# Designing a nanobody against a PIN domain-containing protein

The target is a PIN domain-containing protein, or possibly one domain of it.

Target sequence: MDNRVFLDTNYFIDAIHRKPEKNILEALIGYAAYVSPISVPIYCYLFKIEVPNDNLSIQIEKFRFVDLTREILEKAVSGPTKDLEDNIQLHSAAEAECDYFLTNDEELLKMKFFGKTKIASKLSDNYS

Starting nanobody: EVQLVESGGGLVQAGGSLRLSCVASGIFSSDNGMAWYRQPPGNERDWVATIGGDRTAIADSVKGRFTVSRDNAKNTLYLQMNSLEPEDTATYYCWDNKNAIWGQGTLVTVSS

Structure prediction before any mutation:
Amino acid sequence: MDNRVFLDTNYFIDAIHRKPEKNILEALIGYAAYVSPISVPIYCYLFKIEVPNDNLSIQIEKFRFVDLTREILEKAVSGPTKDLEDNIQLHSAAEAECDYFLTNDEELLKMKFFGKTKIASKLSDNYS
Amino acid sequence: EVQLVESGGGLVQAGGSLRLSCVASGIFSSDNGMAWYRQPPGNERDWVATIGGDRTAIADSVKGRFTVSRDNAKNTLYLQMNSLEPEDTATYYCWDNKNAIWGQGTLVTVSS
Repeated sequence: MDNRVFLDTNYFIDAIHRKPEKNILEALIGYAAYVSPISVPIYCYLFKIEVPNDNLSIQIEKFRFVDLTREILEKAVSGPTKDLEDNIQLHSAAEAECDYFLTNDEELLKMKFFGKTKIASKLSDNYS
Repeated sequence: EVQLVESGGGLVQAGGSLRLSCVASGIFSSDNGMAWYRQPPGNERDWVATIGGDRTAIADSVKGRFTVSRDNAKNTLYLQMNSLEPEDTATYYCWDNKNAIWGQGTLVTVSS
């Protein structure tokens, strides 16, 4: 049974820093959690995180990263949305064959799915 | 090389119907996500409908009026547009997730 979940940048930041009360990491137990490498520098920029940083290294180990290849970038530049970062993440989730794409972005949620990947705001609500 | 070719656009009176087609060349899997977008004159390209496997999603602005479907044997994606309004005037584009490509678009003009 494939239990692969991709987190967008904000969901990743919520999981490791911004929303500890949501217990996102605990809810991910039993899932393979995927992120894009672009989420790490965005997090560091927004929260002024300097490197080297042992805590950041520990958090990174909790996730699988979908390599940002030239192929993914070329697809992301083509679409389907007007937001390059969203497209990188959608195509990355598809490349990793993720079952879910977790986001609180209302425009992405309206799309419901990207290929076989279901776009959702919570895992428990997906069946839900 | 994969190409998408839209057809079925044209001029129609408000309240009318049109069926758009998007024919894909090359190898085409029913598991690929495909979508319809539209670009009204002078505006951004907006999402209209998505199909992936047997699942569909329709934008709220056209829900109840538009239906998306697919004929895998013909490698063709359809958009059935009913109860057309002048605000539906746009160039309609087909998108394929796997190959990350657009069609050239087909113009729909809805007159009052």

Numbering is sequential along each chain and follows no antibody scheme. The target site comprises helical residues K75, S78, H91, K110 and M111, and loop residues G79 to K82 and K112 to K116. All structures here are models, and every effect on binding is computed rather than measured. Each candidate is built from, and compared with, the best design so far, called the baseline. Substitutions are always in the binder.

1. R55M and A57G alter CDR2, where R55 contacts target F113 and hydrogen-bonds to the K116 backbone, and A57 rests on target K112. Predicted affinity is higher, and this becomes the baseline. M55 packs against target F113 and K116, while binder I58 gains a backbone hydrogen bond to K112. Shedding a positive charge near lysines may help, as may the room glycine leaves.

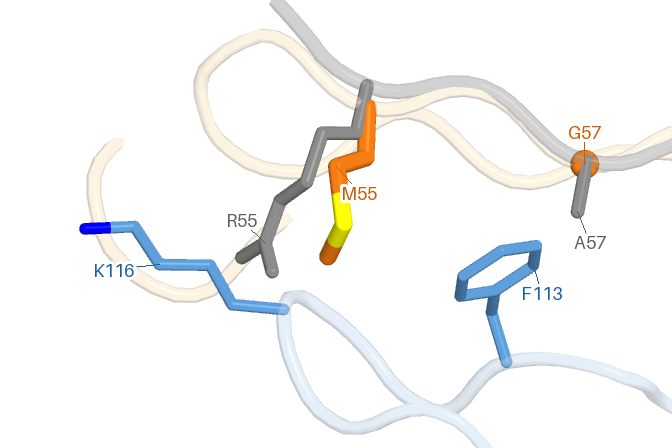
R55M and A57G near target F113 and K116, with old side chains gray, new ones orange and target residues blue. In every panel, a dashed line is a polar contact in that particular model; only those that persist from model to model count as bonds in the text.

2. The next candidate combines N32Q in CDR1 with T50S, G53S and G57V in CDR2. The original residues only graze target F113, G115 or K116. Predicted affinity falls. Q32 bonds to target G115 through its backbone, and S50 and V57 pack on F113, but binder I58 loses its bond to K112. Branched valine may hold the neighboring backbone away.

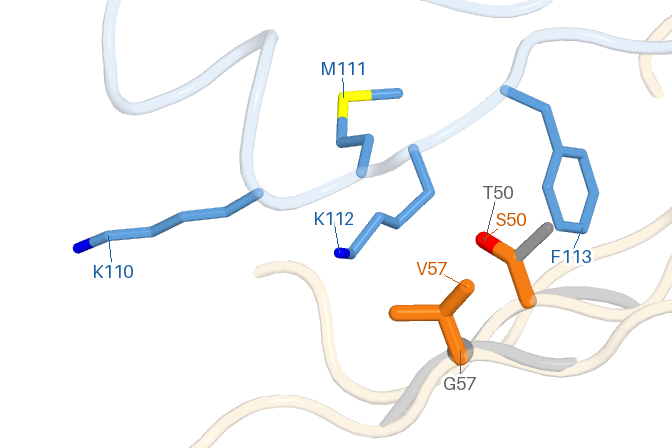
G57V and T50S beside target K110 to F113.

3. S29D changes a CDR1 residue with no steady contact, and G52R a CDR2 glycine that brushes target G115 and K116. Predicted affinity is far lower. D29 finds no partner, R52 packs on target F113, G115 and K116 and bonds to the K116 backbone, and binder I58 loses its hydrogen bond. These contacts do not explain so large a drop.

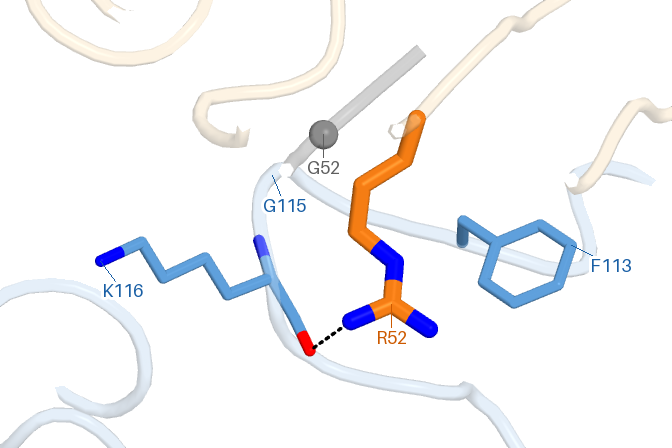
G52R with target F113, G115 and K116.

4. G52R is now paired with N97D in CDR3, where N97 lies against target F114. Predicted affinity is essentially unchanged, so the baseline stays. R52 bonds to the backbone of target K116, D97 and binder G33 to that of G115, and binder T50 to that of M111. Binder D60 forms a salt bridge with target K110. Losing the I58 bond may offset some of these gains.

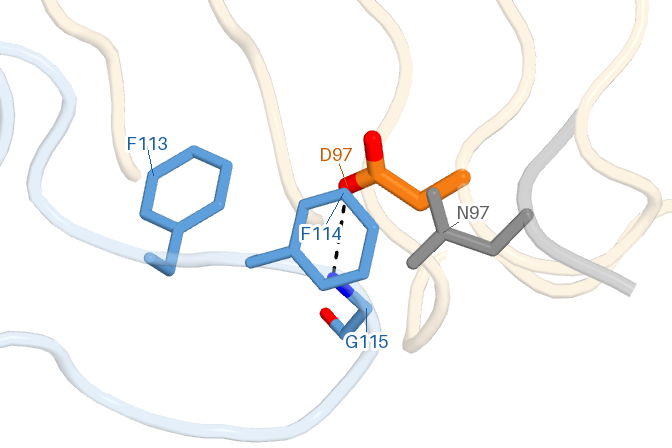
N97D beside target F113, F114 and G115.

5. N97D is combined with G33D and T56I, whose original residues lightly touch target G115 and F113, respectively. The result is much lower predicted affinity. D33 forms a salt bridge with target K116 and I56 remains peripheral, but D97 makes no bond to G115. A side chain at 33 may obstruct the close approach to the target loop.

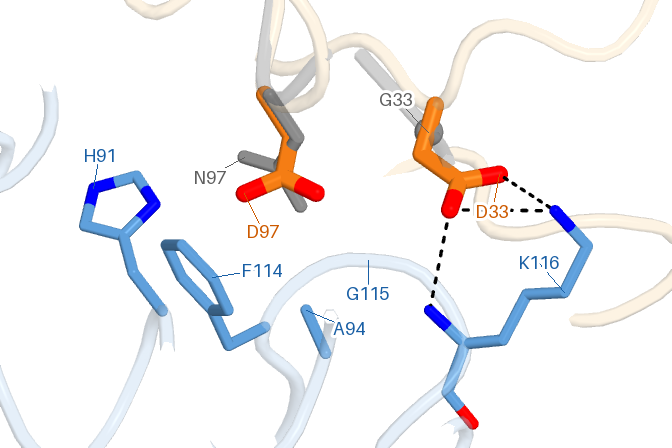
N97D and G33D near target H91 and F114 to K116.

6. G52R and N97D are joined by M55E, replacing the methionine that packs on target F113 and K116. Predicted affinity rises, and all three enter the baseline. The new backbone bonds of candidate 4 return, E55 retains contact with target F113, and binder D31 forms a salt bridge with K116. Only M55E separates the two candidates, so it earns the credit in this setting, probably because its charge complements the lysine-rich site.

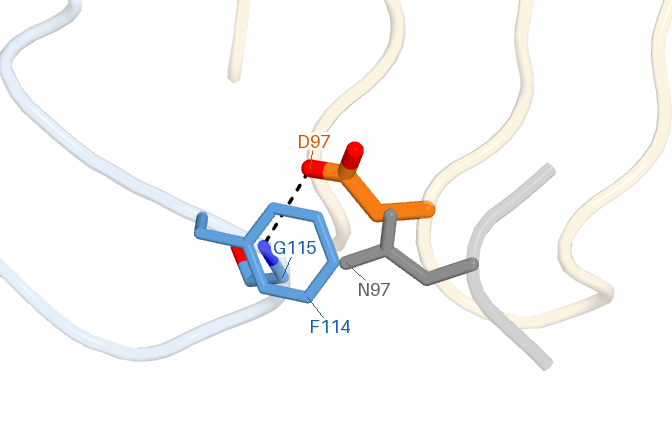
N97D against target F114 and G115.

7. T50L, R52Y, T56M and G57F reshape CDR2. T50 and R52 bond to the backbones of target M111 and K116, while T56 and G57 skim K112 and F113. Predicted affinity drops steeply. L50, Y52 and F57 all pack on target F113, but both hydrogen bonds vanish, as do the G33 bond and the salt bridges of binder D31 and D60. Hydrophobic bulk seems a poor replacement for these polar contacts.

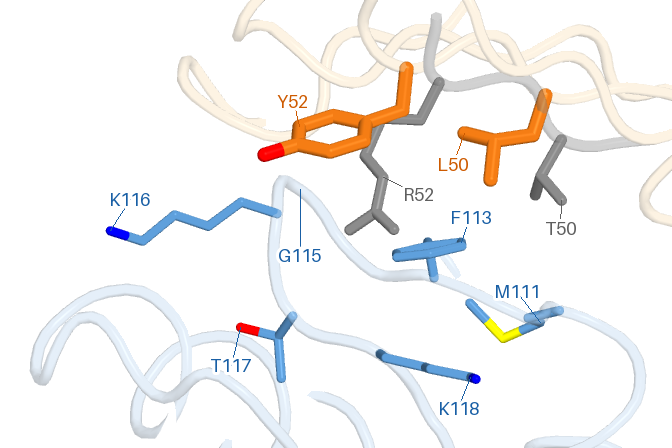
R52Y and T50L near target M111, F113, G115 and K116.

8. This candidate carries D31N, G33N, I51L and T56K. D31 pairs with target K116, G33 bonds to G115, and I51 and T56 graze F113. Predicted affinity is far below the baseline's. The salt bridge is gone, N33 meets target G115 without the backbone bond, and binder T50 loses its hold on M111 and F113. Crowding at 33 may shift the loops apart.

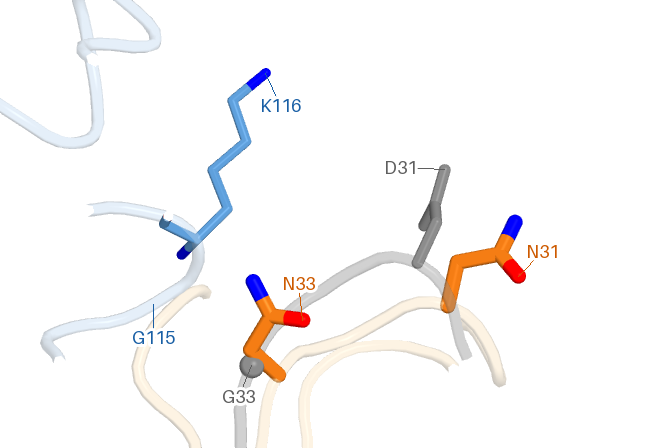
G33N and D31N beside target G115 and K116.

9. N32A and G33A change residues that contact target G115, while D54E and I58Y change ones with no steady contact. Predicted affinity is lower. Both alanines pack on target G115, A33 keeps the backbone bond, and Y58 brushes K110, but binder T50 again loses its contacts. Even a methyl group at 33 may disturb the fit, although its effect is not isolated.

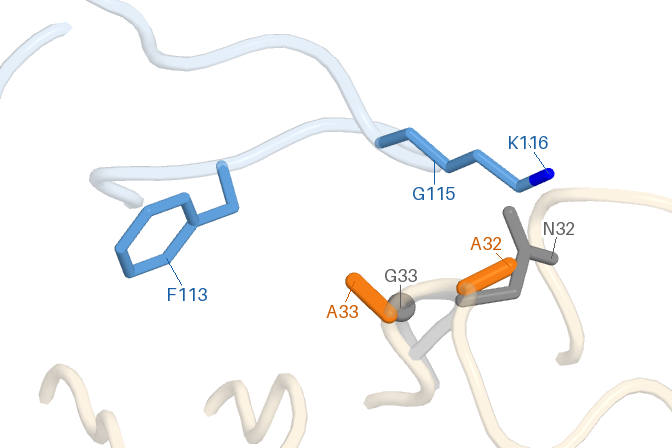
G33A and N32A near target F113, G115 and K116.

10. D31S removes the partner of target K116, while W95I, D97E and K98R alter CDR3. W95 covers target S78, G79, P80 and H91, D97 engages F114 and G115, and K98 bonds to K75 through its backbone. Predicted affinity falls sharply, and no reliable pose emerges. Losing tryptophan's broad ring is one plausible cause.

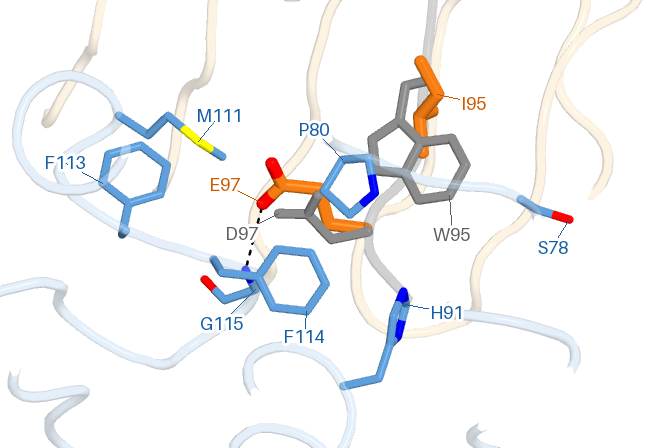
D97E and W95I near target S78, P80, H91, F114 and G115.

11. D31N returns with G57S. D31 forms the salt bridge to target K116, and G57 skims K110, K112 and F113. Predicted affinity holds about level, and the baseline is retained. N31 makes only glancing contact, while S57 bonds to the backbone of target K110 and packs on K112. Either the salt bridge matters little or the small, polar serine compensates.

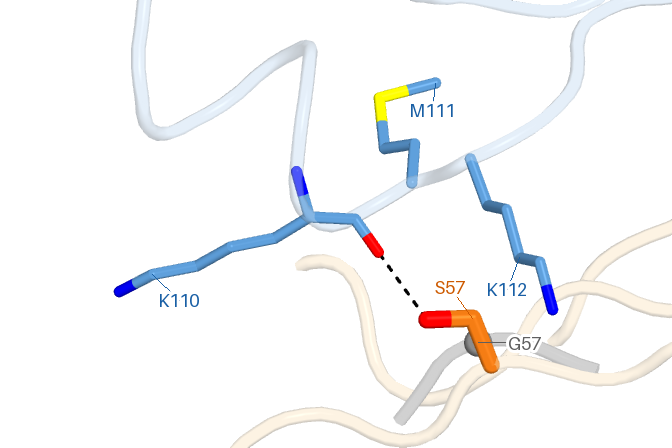
G57S beside target K110, M111 and K112.

12. S29D, N32S, G53R and K98E are made together. S29 and G53 have no steady contacts, N32 rests on target G115, and the K98 backbone bonds to target K75. Predicted affinity is higher, giving a new baseline. D29 takes over the K116 salt bridge from binder D31, and E98 keeps the K75 bond. S32 touches lightly, R53 makes no steady contact, and binder R52 loses its hydrogen bond. The added acids may suit the nearby lysines, but no substitution can be credited alone.

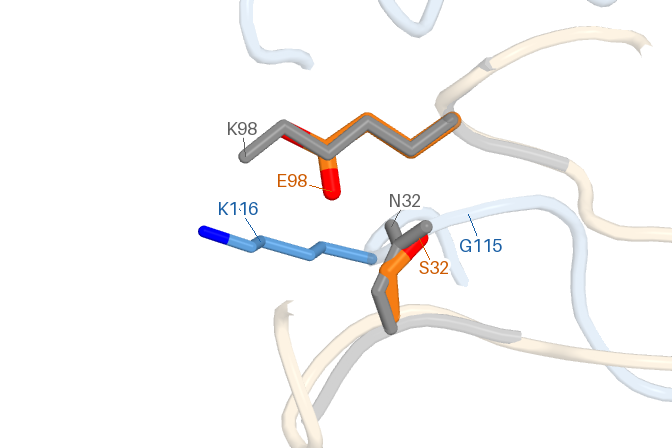
N32S and K98E near target G115 and K116.

13. S32N, I51K and T56A change residues that graze the target's K112 to K116 loop, and W95M replaces the ring on target S78, G79 and P80. Predicted affinity is much lower. M95 keeps only P80, although binder E98 gains contact with target G115 and K116. A slender methionine probably cannot cover the same surface.

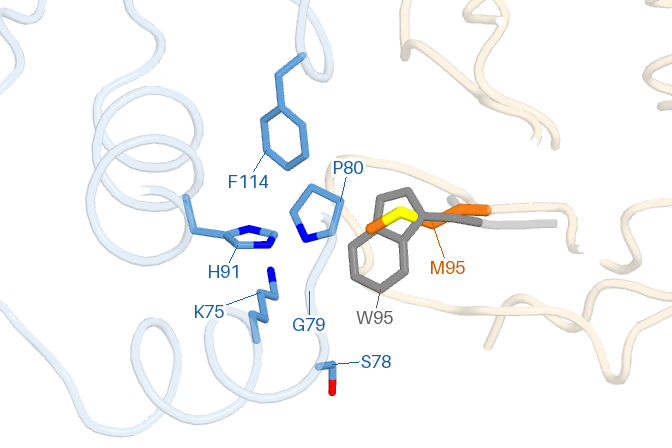
W95M near target S78, G79, P80 and H91.

14. The substitutions are T56S, G57L, D97F and A100S. T56 and G57 brush target K112, D97 bonds to the G115 backbone, and A100 rests on target K75. A large fall in predicted affinity follows. L57, F97 and S100 all pack against the target, and binder R52 bonds to G115, but the hydrogen bonds from positions 33, 50 and 97 disappear. Bulk at 57 or 97 may displace the target loop.

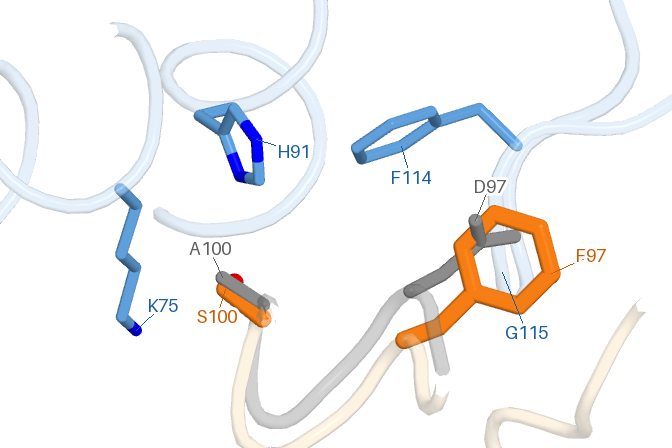
D97F and A100S near target K75, H91, F114 and G115.

15. G33L, E55Y and G57L enlarge residues that, respectively, bond to target G115, pack on F113 and skim K110 to K112. Predicted affinity is far lower, and the pose is too uncertain to assign contacts. Crowding at the former glycines and loss of the acid are both possible causes.

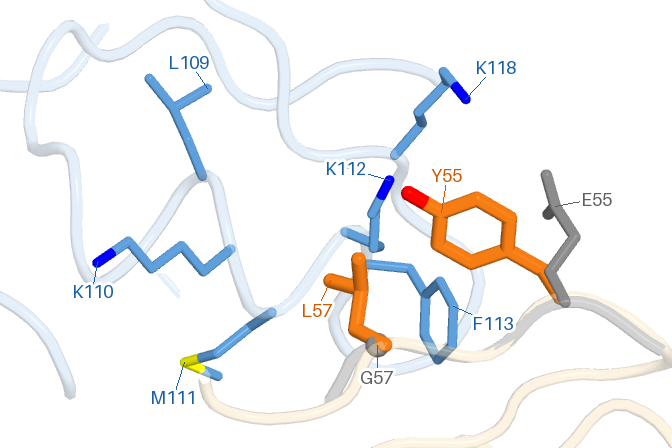
E55Y and G57L overlaid on the baseline pose, near target K110 to F113.

16. D31T, S32E, T50R and D97N come next. D31 and S32 lie by target K116, while T50 and D97 bond to the M111 and G115 backbones. Predicted affinity declines sharply. R50 bonds to target G115 instead of M111, binder N97 and G33 lose their G115 bonds, and binder D29 loses its salt bridge. The long arginine may disrupt the network around G115.

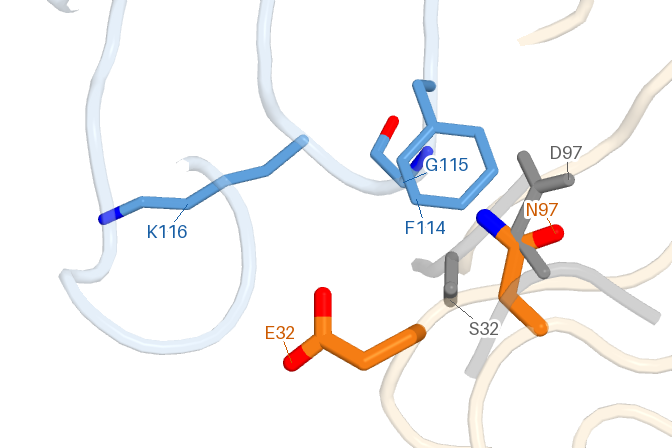
D97N and S32E beside target F114, G115 and K116.

17. T50L, E55F and W95S replace the partner of target M111, the acid on F113 and the ring over S78 to P80. Predicted affinity is far lower, with no dependable pose. Leucine cannot make threonine's side-chain hydrogen bond, phenylalanine lacks the charge, and serine covers little surface, so each may contribute.

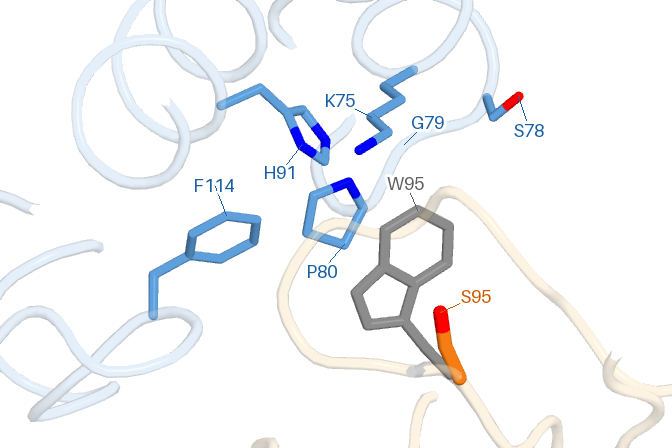
W95S overlaid on the baseline pose, near target S78, G79, P80 and H91.

Candidate 12 is the best design overall, with a confidently modelled interface and far higher predicted affinity than the start. It carries S29D, N32S, G52R, G53R, R55E, A57G, N97D and K98E.

Final sequence: EVQLVESGGGLVQAGGSLRLSCVASGIFDSDSGMAWYRQPPGNERDWVATIRRDETGIADSVKGRFTVSRDNAKNTLYLQMNSLEPEDTATYYCWDDENAIWGQGTLVTVSS

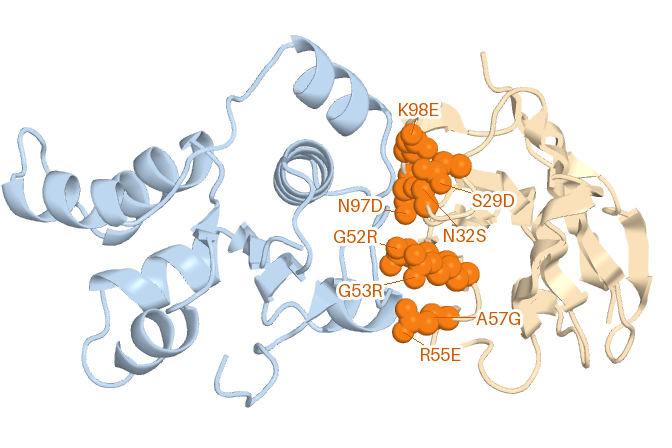
The final complex, with the target pale blue, the binder pale orange and side chains that differ from the start as orange spheres.

The predictions favor a binder that covers target P80 with aromatic rings. Every candidate replacing binder W95 fares far worse, though each has other substitutions too. Framework Y37 and W102 also pack there, and W47 meets target K110 and M111, but these are untested.

Along target M111 to K116, the models prefer a close fit with hydrogen bonds to the backbone: glycine at binder position 33, threonine at 50 and aspartate at 97. Position 57 appears to need a small residue, such as glycine or serine, and R52 is accommodated alongside D97.

Around the lysines, the predictions favor well-placed acids. Binder D29, E44 and D60 pair with target K116, K82 and K110, and glutamate outperforms methionine at 55. They disfavor adding a side chain at 33, even an acidic one, enlarging 57 with hydrophobic bulk, shrinking W95, or trading backbone hydrogen bonds for extra packing.